Minibinder design against a STAS domain-containing protein

A phenylalanine on a helix of the target presents its ring at the centre of this site, with an arginine on one side and an isoleucine, a threonine and a second phenylalanine on the other. The target is a STAS domain-containing protein from the PVC group, possibly a single domain of it, and the binder has 88 residues. All structures and changes in binding described here come from computation, and none has been measured.

Target sequence: MYLFEIDKPNNSMHIMLADHFTEEEALELLEKCKARIEEVNPEYKILCDLTALETFEHPAKMIYRNIMDLFNATGAKKIIRLFSDPRQTFGMNIMSTFHYTDDVEIVSTDSLLHALKHLK

Starting binder sequence: DLKELEKEYKKFFGDDDDFAEKIKSEEGKILLAEMFGAVMKYAEKNPKKKKKAKKVLKESIEFLAKNKDGDLEFMQDALDDVVEFVNQ

The two are predicted to dock like this:
């Protein structure tokens, strides 16, 4: 399951991955990001809420690498990942290392307050 | 042997990270050794990515040092992601 929202006033995308995140859902999310990318400006931020994620299907991870490439190519400045269990973010951290350039700031935290500070 | 990996890490990255004593789990030691092999292969193929390779290893070491309870499934998932990436 996933949620996707754009917060235009804060120039940010908000993504939530929850429960079981599937290949089909990752394909839908990629197309939503492509379709709505012009609603944000370069140097936008991404909040990725993983706190309810239980299963990330391997084919979905392959698609999410394409989503990361899109974010990097379109000028994302900061990626904030919120987790409740380190298992939710470790694979994402590894993929991020390969798919984002060094100028993209990546923050993984288990603190909602810390994540919100980085979003502002 | 994590002490041998520690020496190789220092030699390649020039950083004194004493991680051999931090990893207590035998399963964690095995997974770190496998992750190290994959990341070093990546770094050898991509010399300009040496900083990224070091970051991946540091994150893996830090994670294993904090998580004792043998979370093998997620560690194997992360290793599989790295191995797949390195072989592309």
């Amino acid at each position: 399951m996933y949620l996707f929202e754009i917060d235009k006033p804060n120039n940010s995308m908000h993504i939530m991955l929850a429960d079981h995140f599937t290949e089909e859902e990752a394909l839908e999310l990629l197309e939503k990001c492509k379709a709505r990318i012009e609603e944000v400006n370069p140097e936008y931020k991404i909040l990725c809420d993983l706190t309810a994620l239980e299963t990330f299907e391997h084919p979905a991870k392959m698609i999410y690498r394409n989503i990361m490439d899109l974010f990097n190519a379109t000028g994302a400045k900061k990626i904030i990942r919120l987790f409740s269990d380190p298992r939710q973010t470790f694979g994402m951290n590894i993929m991020s290392t390969f798919h984002y350039t060094d100028d993209v700031e990546i923050v993984s935290t288990d603190s909602l307050l810390h994540a919100l500070k980085h979003l502002k | 042997d994590l002490k041998e990996l520690e020496k190789e890490y220092k030699k390649f990255f020039g950083d004194d990270d004493d991680f051999a004593e931090k990893i207590k789990s035998e399963e964690g030691k095995i997974l770190l050794a496998e992750m190290f092999g994959a990341v070093m292969k990546y770094a050898e193929k991509n010399p300009k990515k040496k900083k990224k390779a070091k970051k991946v290893l540091k994150e893996s070491i830090e994670f294993l040092a904090k998580n004792k309870d043998g979370d093998l499934e997620f560690m194997q998932d992360a290793l599989d992601d790295v191995v797949e990436f390195v072989n592309q």

The central ring is target F90, and the starting binder surrounds it with F63 from helix 3 and F74, M75 and A78 from helix 4. Binder V56 lies against target I94 and T97, and binder Y42 and F85 meet target F98. Around the edge, binder K52 hydrogen bonds to the backbone of target T97 and Y100, while binder D71 and D77 form salt bridges with target R87 and K61, respectively. Every mutation is in the binder, and each mutant is compared with the working design, the best one up to that point.

Mutant 1. D81F is predicted to bind worse than the starting design. The aspartate, on helix 4, only grazes target H58, K61 and M62, and with phenylalanine the complex cannot be modelled with confidence. A large nonpolar ring may be a poor substitute for a small acid so close to a lysine.

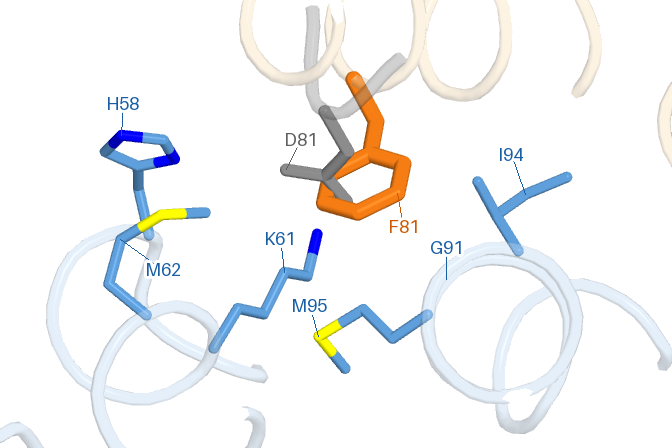
D81F beside target H58, K61 and M62, with the old side chain in gray, the new one in orange and target residues in blue. In every panel, a dashed line is a polar contact in that particular model; the description keeps to bonds found in a majority of the models.

Mutant 2. E59R with E84W is also predicted to bind worse. Binder E59 on helix 3 rests against target N93, and E84 on helix 4 brushes target H58, M62 and R65. The mutant has no reliable placement on the target. Removing two acids could be unfavourable at a site bordered by basic residues, but the two effects cannot be separated.

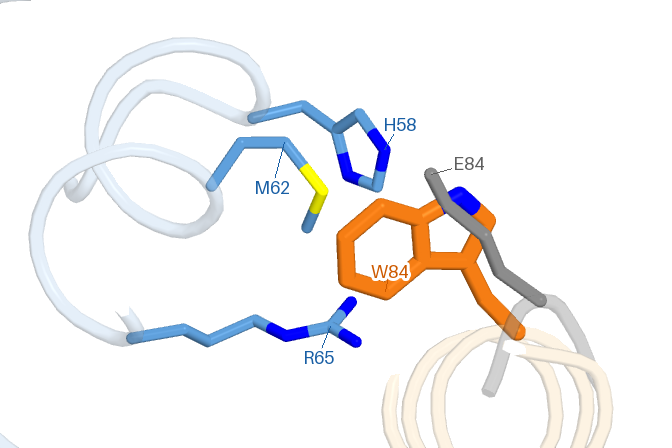
E84W near target H58, M62 and R65, with the mutant overlaid on the earlier design's pose.

Mutant 3. With Y42K, predicted binding gets worse. The tyrosine reaches from helix 2 to target F98, making an aromatic pair, whereas the lysine mutant yields no dependable complex. A flexible, charged chain probably covers that ring less well.

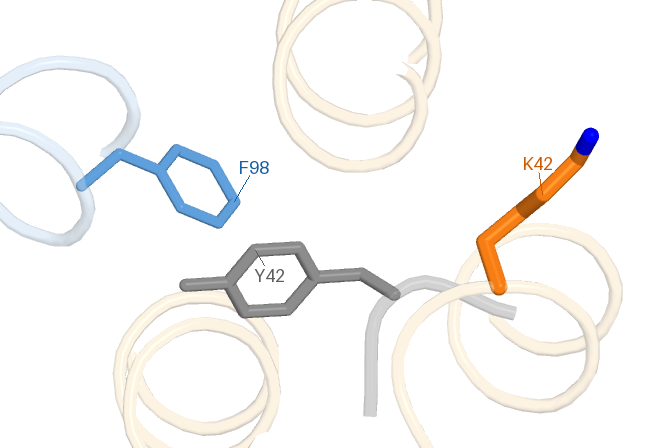
Y42K next to target F98, with the mutant overlaid on the earlier design's pose.

Mutant 4. The combination of D71E and A78V is predicted to bind worse. Binder D71, in the loop before helix 4, lies against target R87 and pairs with its charge, while A78 on that helix touches target F90. The mutant's position on the target is uncertain. The longer acid might misalign the salt bridge, or the branched valine might crowd the ring.

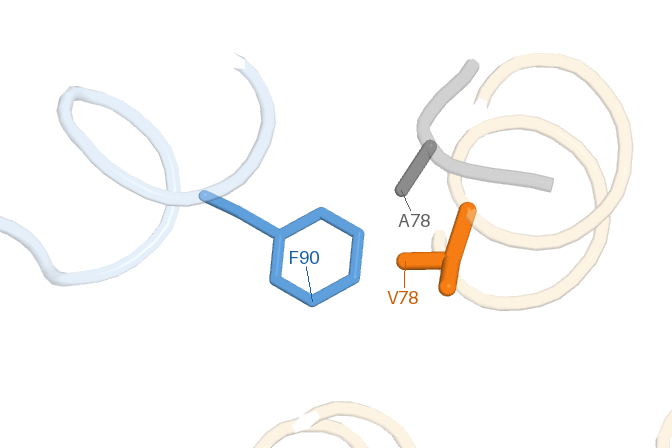
A78V beside target F90.

Mutant 5. Pairing E59K with D71E gives another design predicted to bind worse. The mutations alter the residues that meet target N93 and R87, and no trustworthy arrangement emerges. Both a positive charge at binder position 59 and a glutamate at 71 have now appeared in two weaker mutants, though neither has been tested alone.

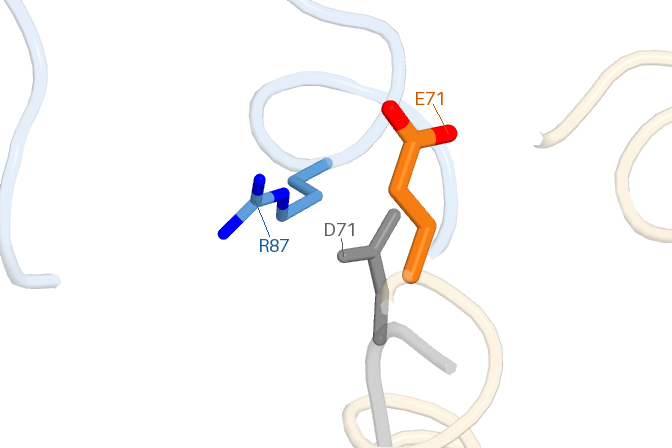
D71E beside target R87, with the mutant overlaid on the earlier design's pose.

Mutant 6. F74W is predicted to bind worse. The phenylalanine on helix 4 contacts both target R87 and F90, but the tryptophan version cannot be placed reliably. There may be too little room here for a double ring.

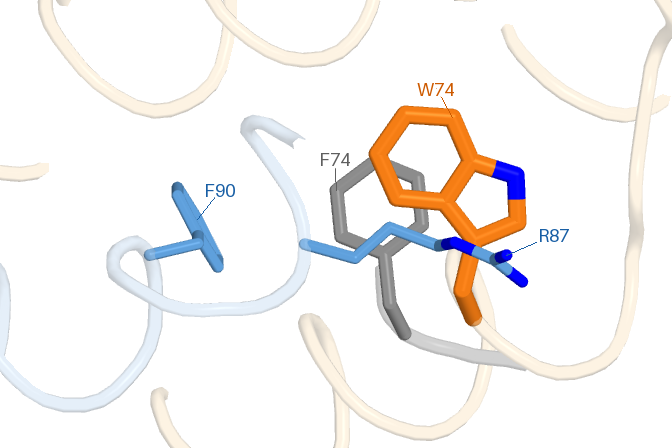
F74W with target R87 and F90.

Mutant 7. Predicted binding is worse for F63L combined with M75A. Binder F63 covers target P86 and F90 from helix 3, and M75 meets F90 from helix 4. Both replacements are smaller, and the resulting complex is ill-defined. Together they plausibly take too much nonpolar surface away from the central ring.

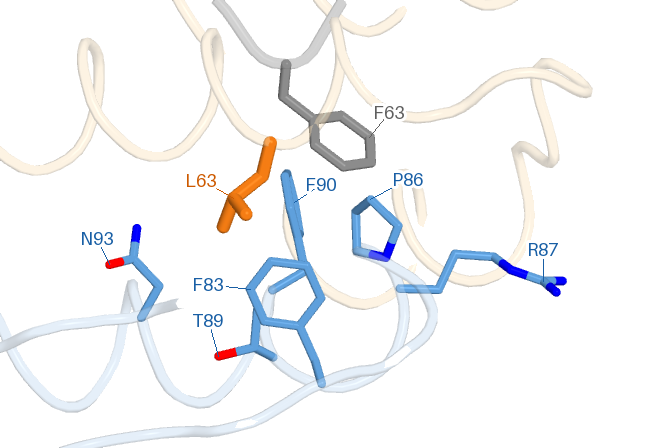
F63L among target residues including P86, R87 and F90.

Mutant 8. M35Y together with F63Y is predicted to bind worse, so the starting sequence remains the working design. Binder M35, on helix 2, has no lasting contact with the target, while F63Y adds a hydroxyl to the ring that lies on target P86 and F90. No convincing complex results. The hydroxyl may be hard to bury, or the tyrosine at 35 may disturb the binder's own packing.

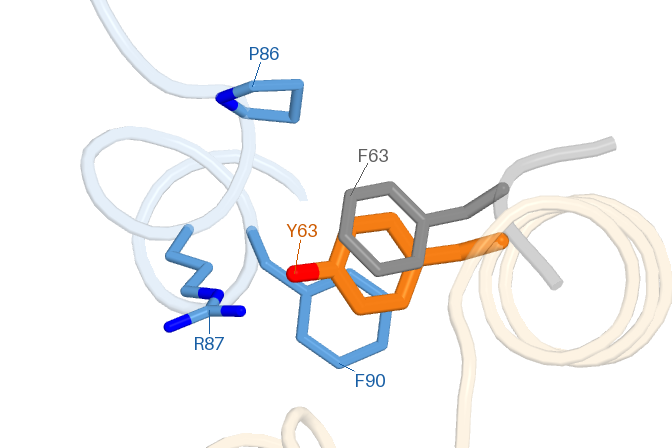
F63Y with target P86, R87 and F90.

Mutant 9. F74P is predicted to bind better and becomes the working design. Where phenylalanine leaned on target R87 and F90, proline only skims F90, and binder D71 loses both its packing and its salt bridge with R87. These losses do not explain the gain. Since tryptophan does worse here, a compact residue may simply fit more easily, and proline is often well tolerated near the start of a helix.

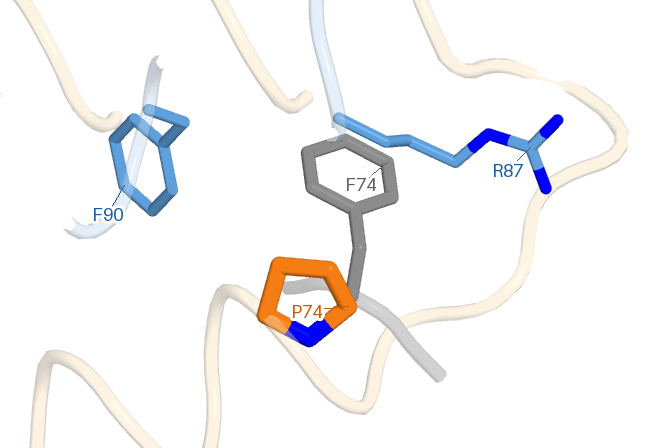
F74P beside target R87 and F90.

Mutant 10. V82A is predicted to bind worse than the new working design. Valine and alanine both reach target F98 from helix 4, and the mutant adds a backbone hydrogen bond between binder D81 and target R65. The contacts offer no clear cause, although alanine presumably fills the space beside the ring less completely.

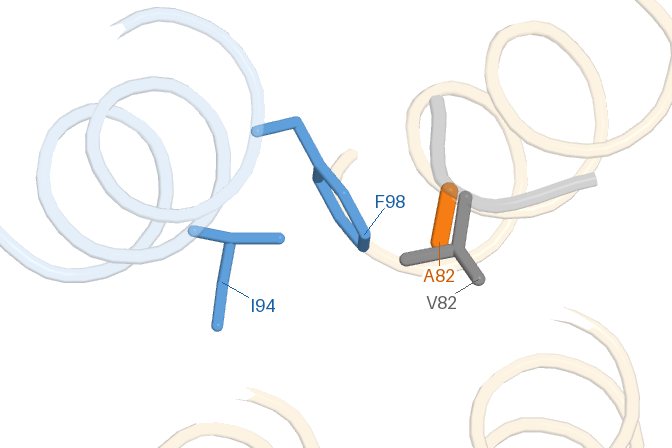
V82A near target I94 and F98.

Mutant 11. S60G with F63L is predicted to bind far worse. On helix 3, S60 lightly touches target F90 and I94, and F63 now sits against target R87 and F90. The mutant has no well-defined binding position. Glycine tends to destabilize helices and leucine gives up the flat aromatic face, so either could contribute.

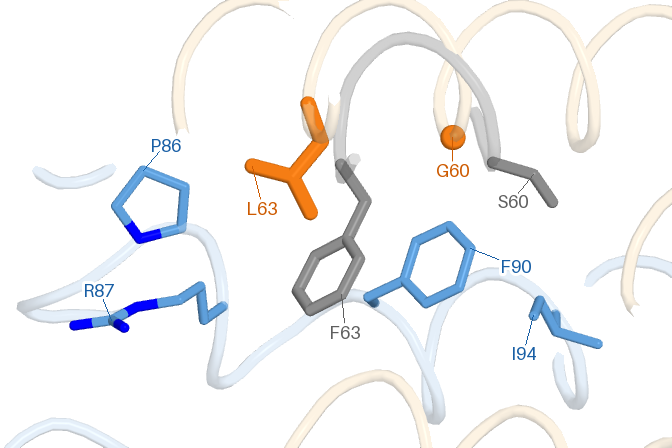
F63L and S60G facing target P86, R87, F90 and I94.

Mutant 12. K55R and E59L together are predicted to bind better, and both are carried forward. On helix 3, K55 has no persistent target contact, but R55 lies against target T97. Binder E59 touches target F90 and N93, whereas L59 meets N93 and I94. Leucine beside an isoleucine likely suits this largely nonpolar patch better than a charged residue does, in keeping with the weaker mutants carrying arginine or lysine at 59. The new arginine contact may account for some or all of the gain, however.

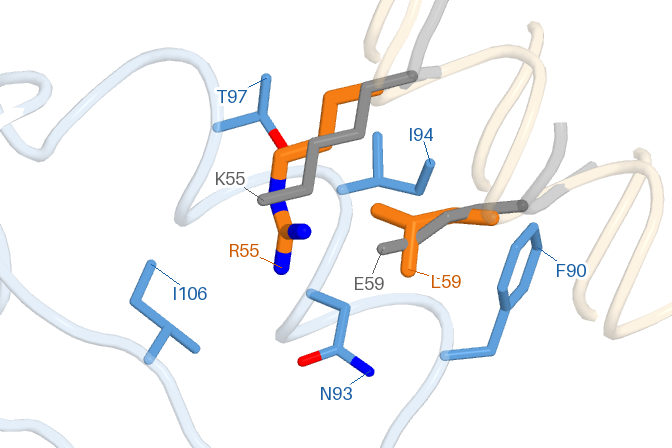
E59L and K55R with target residues including F90, N93, I94 and T97.

Mutant 13. Predicted binding is better again with D69N, which joins the working design. Neither aspartate nor asparagine holds a contact with the target from this loop, so direct interactions do not explain the result. Removing the charge might affect how the loop between helices 3 and 4 settles.

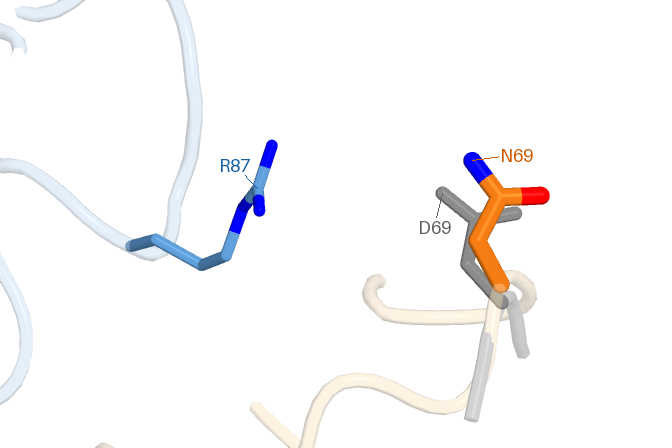
D69N with target R87.

Mutant 14. K52R with N67S is predicted to bind worse. Arginine on helix 3 keeps the lysine's packing against target T97 and its hydrogen bond to that residue's backbone. In the loop, serine loses the asparagine's faint contact with target R87, and binder F63 parts from target P86. Looser packing at that end may be the cost, but it cannot be assigned to one mutation.

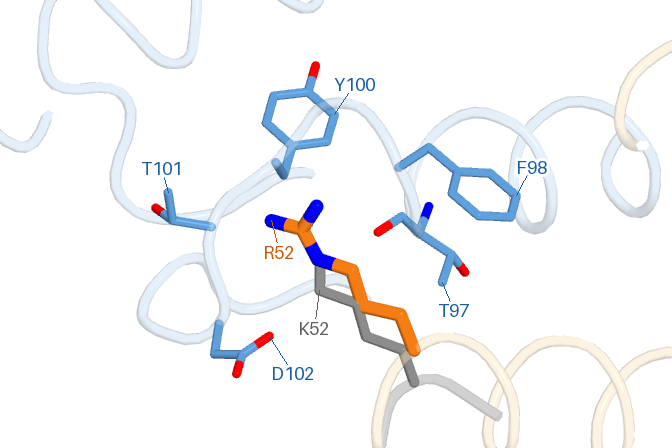
K52R near target T97, F98, Y100 and D102.

Mutant 15. P74W is predicted to bind far worse. In the current working design the proline touches target R87, and so does the tryptophan. Binder V82 gains a contact with target F90, but three other interactions disappear: binder M75 with F90, binder D71 packing against R87, and the hydrogen bond from binder K52 to target T97. Such scattered changes suggest that the large ring shifts the whole binder, consistent with the earlier result for tryptophan here.

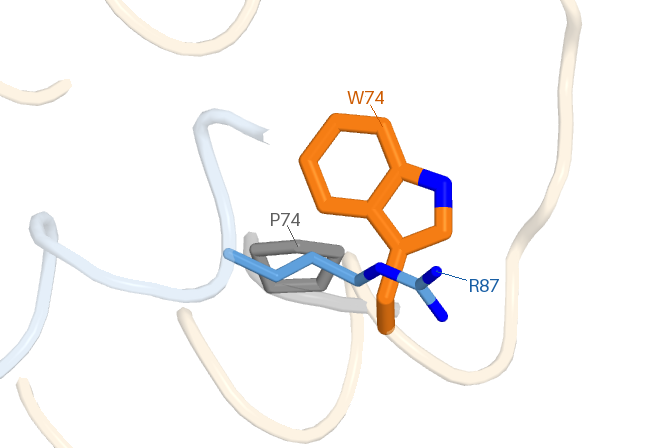
P74W beside target R87, with the old binder overlaid on the new pose.

Mutant 16. With V56F, the design is predicted to bind far worse. The valine on helix 3 nestles among target I94, T97 and F98, and the phenylalanine mutant gives no credible complex. The space probably fits a small branched side chain and cannot take a ring.

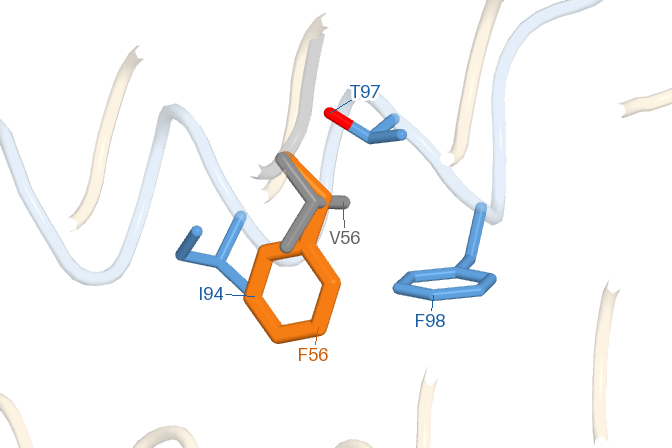
V56F among target I94, T97 and F98.

Mutant 17. K52N is predicted to bind worse, although asparagine keeps both the packing and the backbone hydrogen bond with target T97. Elsewhere, binder D81 gains contact with target M95 but loses its salt bridge to target R65, binder F63 leaves target P86, and binder D71 stops packing against target R87. As with arginine at 52, the local contacts survive while distant ones change, so lysine's particular reach may help set the binder's angle.

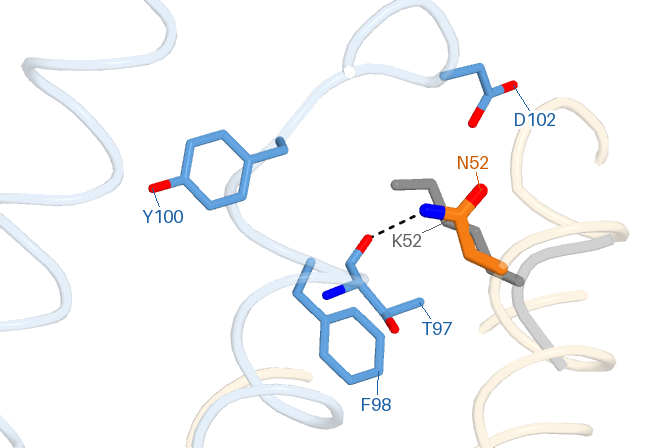
K52N near target T97, F98, Y100 and D102.

Mutant 18. D71Y is predicted to bind far worse. The loop aspartate of the working design both lies against target R87 and forms a salt bridge with it, whereas tyrosine makes no sustained target contact. The loss of a short, well-placed acid is a likely cause and would also fit the weaker glutamate mutants.

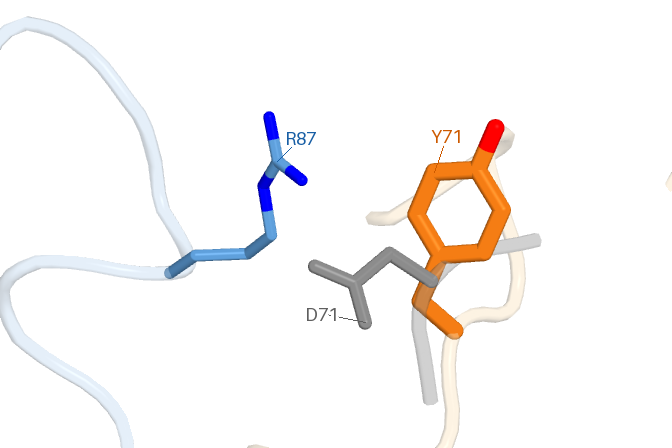
D71Y beside target R87.

The best design overall is mutant 13, which carries K55R, E59L, D69N and F74P. It is predicted to bind far better than the starting design, and its interface is modelled with confidence.

Final binder sequence: DLKELEKEYKKFFGDDDDFAEKIKSEEGKILLAEMFGAVMKYAEKNPKKKKKAKRVLKLSIEFLAKNKNGDLEPMQDALDDVVEFVNQ

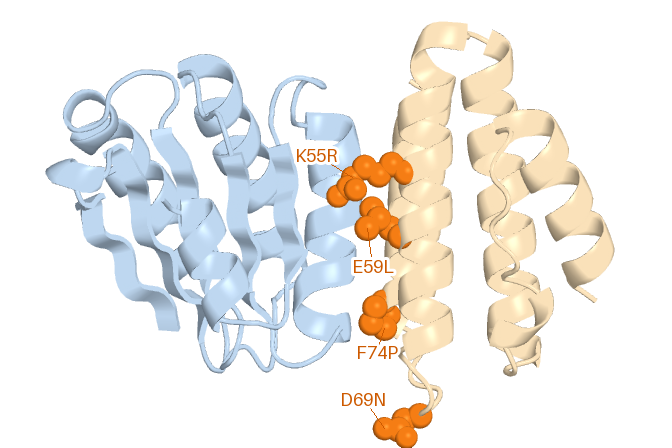
The final complex, with the target in pale blue, the binder in pale orange and the side chains that differ from the start as orange spheres.

For this target, the predictions favour a closely fitted nonpolar surface over target F90, I94 and F98. In the final design, binder F63, M75 and A78 enclose F90, while V56, L59 and A78 meet I94. Binder Y42, V56, V82 and F85 cover F98. Valine is preferred to phenylalanine at 56 and to alanine at 82, and tyrosine to lysine at 42. Phenylalanine at 63 looks worth keeping, though its replacements all come with a second mutation.

At the rim, the predictions favour a lysine at binder position 52 to reach the backbone of target T97 and an aspartate at 71 to pair with target R87. Binder D81 forms modelled salt bridges with target K61 and R65, and binder E84 forms another with R65. Proline at 74 and asparagine at 69 are preferred for reasons the contacts leave open, and arginine at 55 and leucine at 59 are supported as a pair. The clearest thing to avoid is a large aromatic side chain at binder positions 56, 71, 74 or 81, where each one introduced is predicted to weaken binding.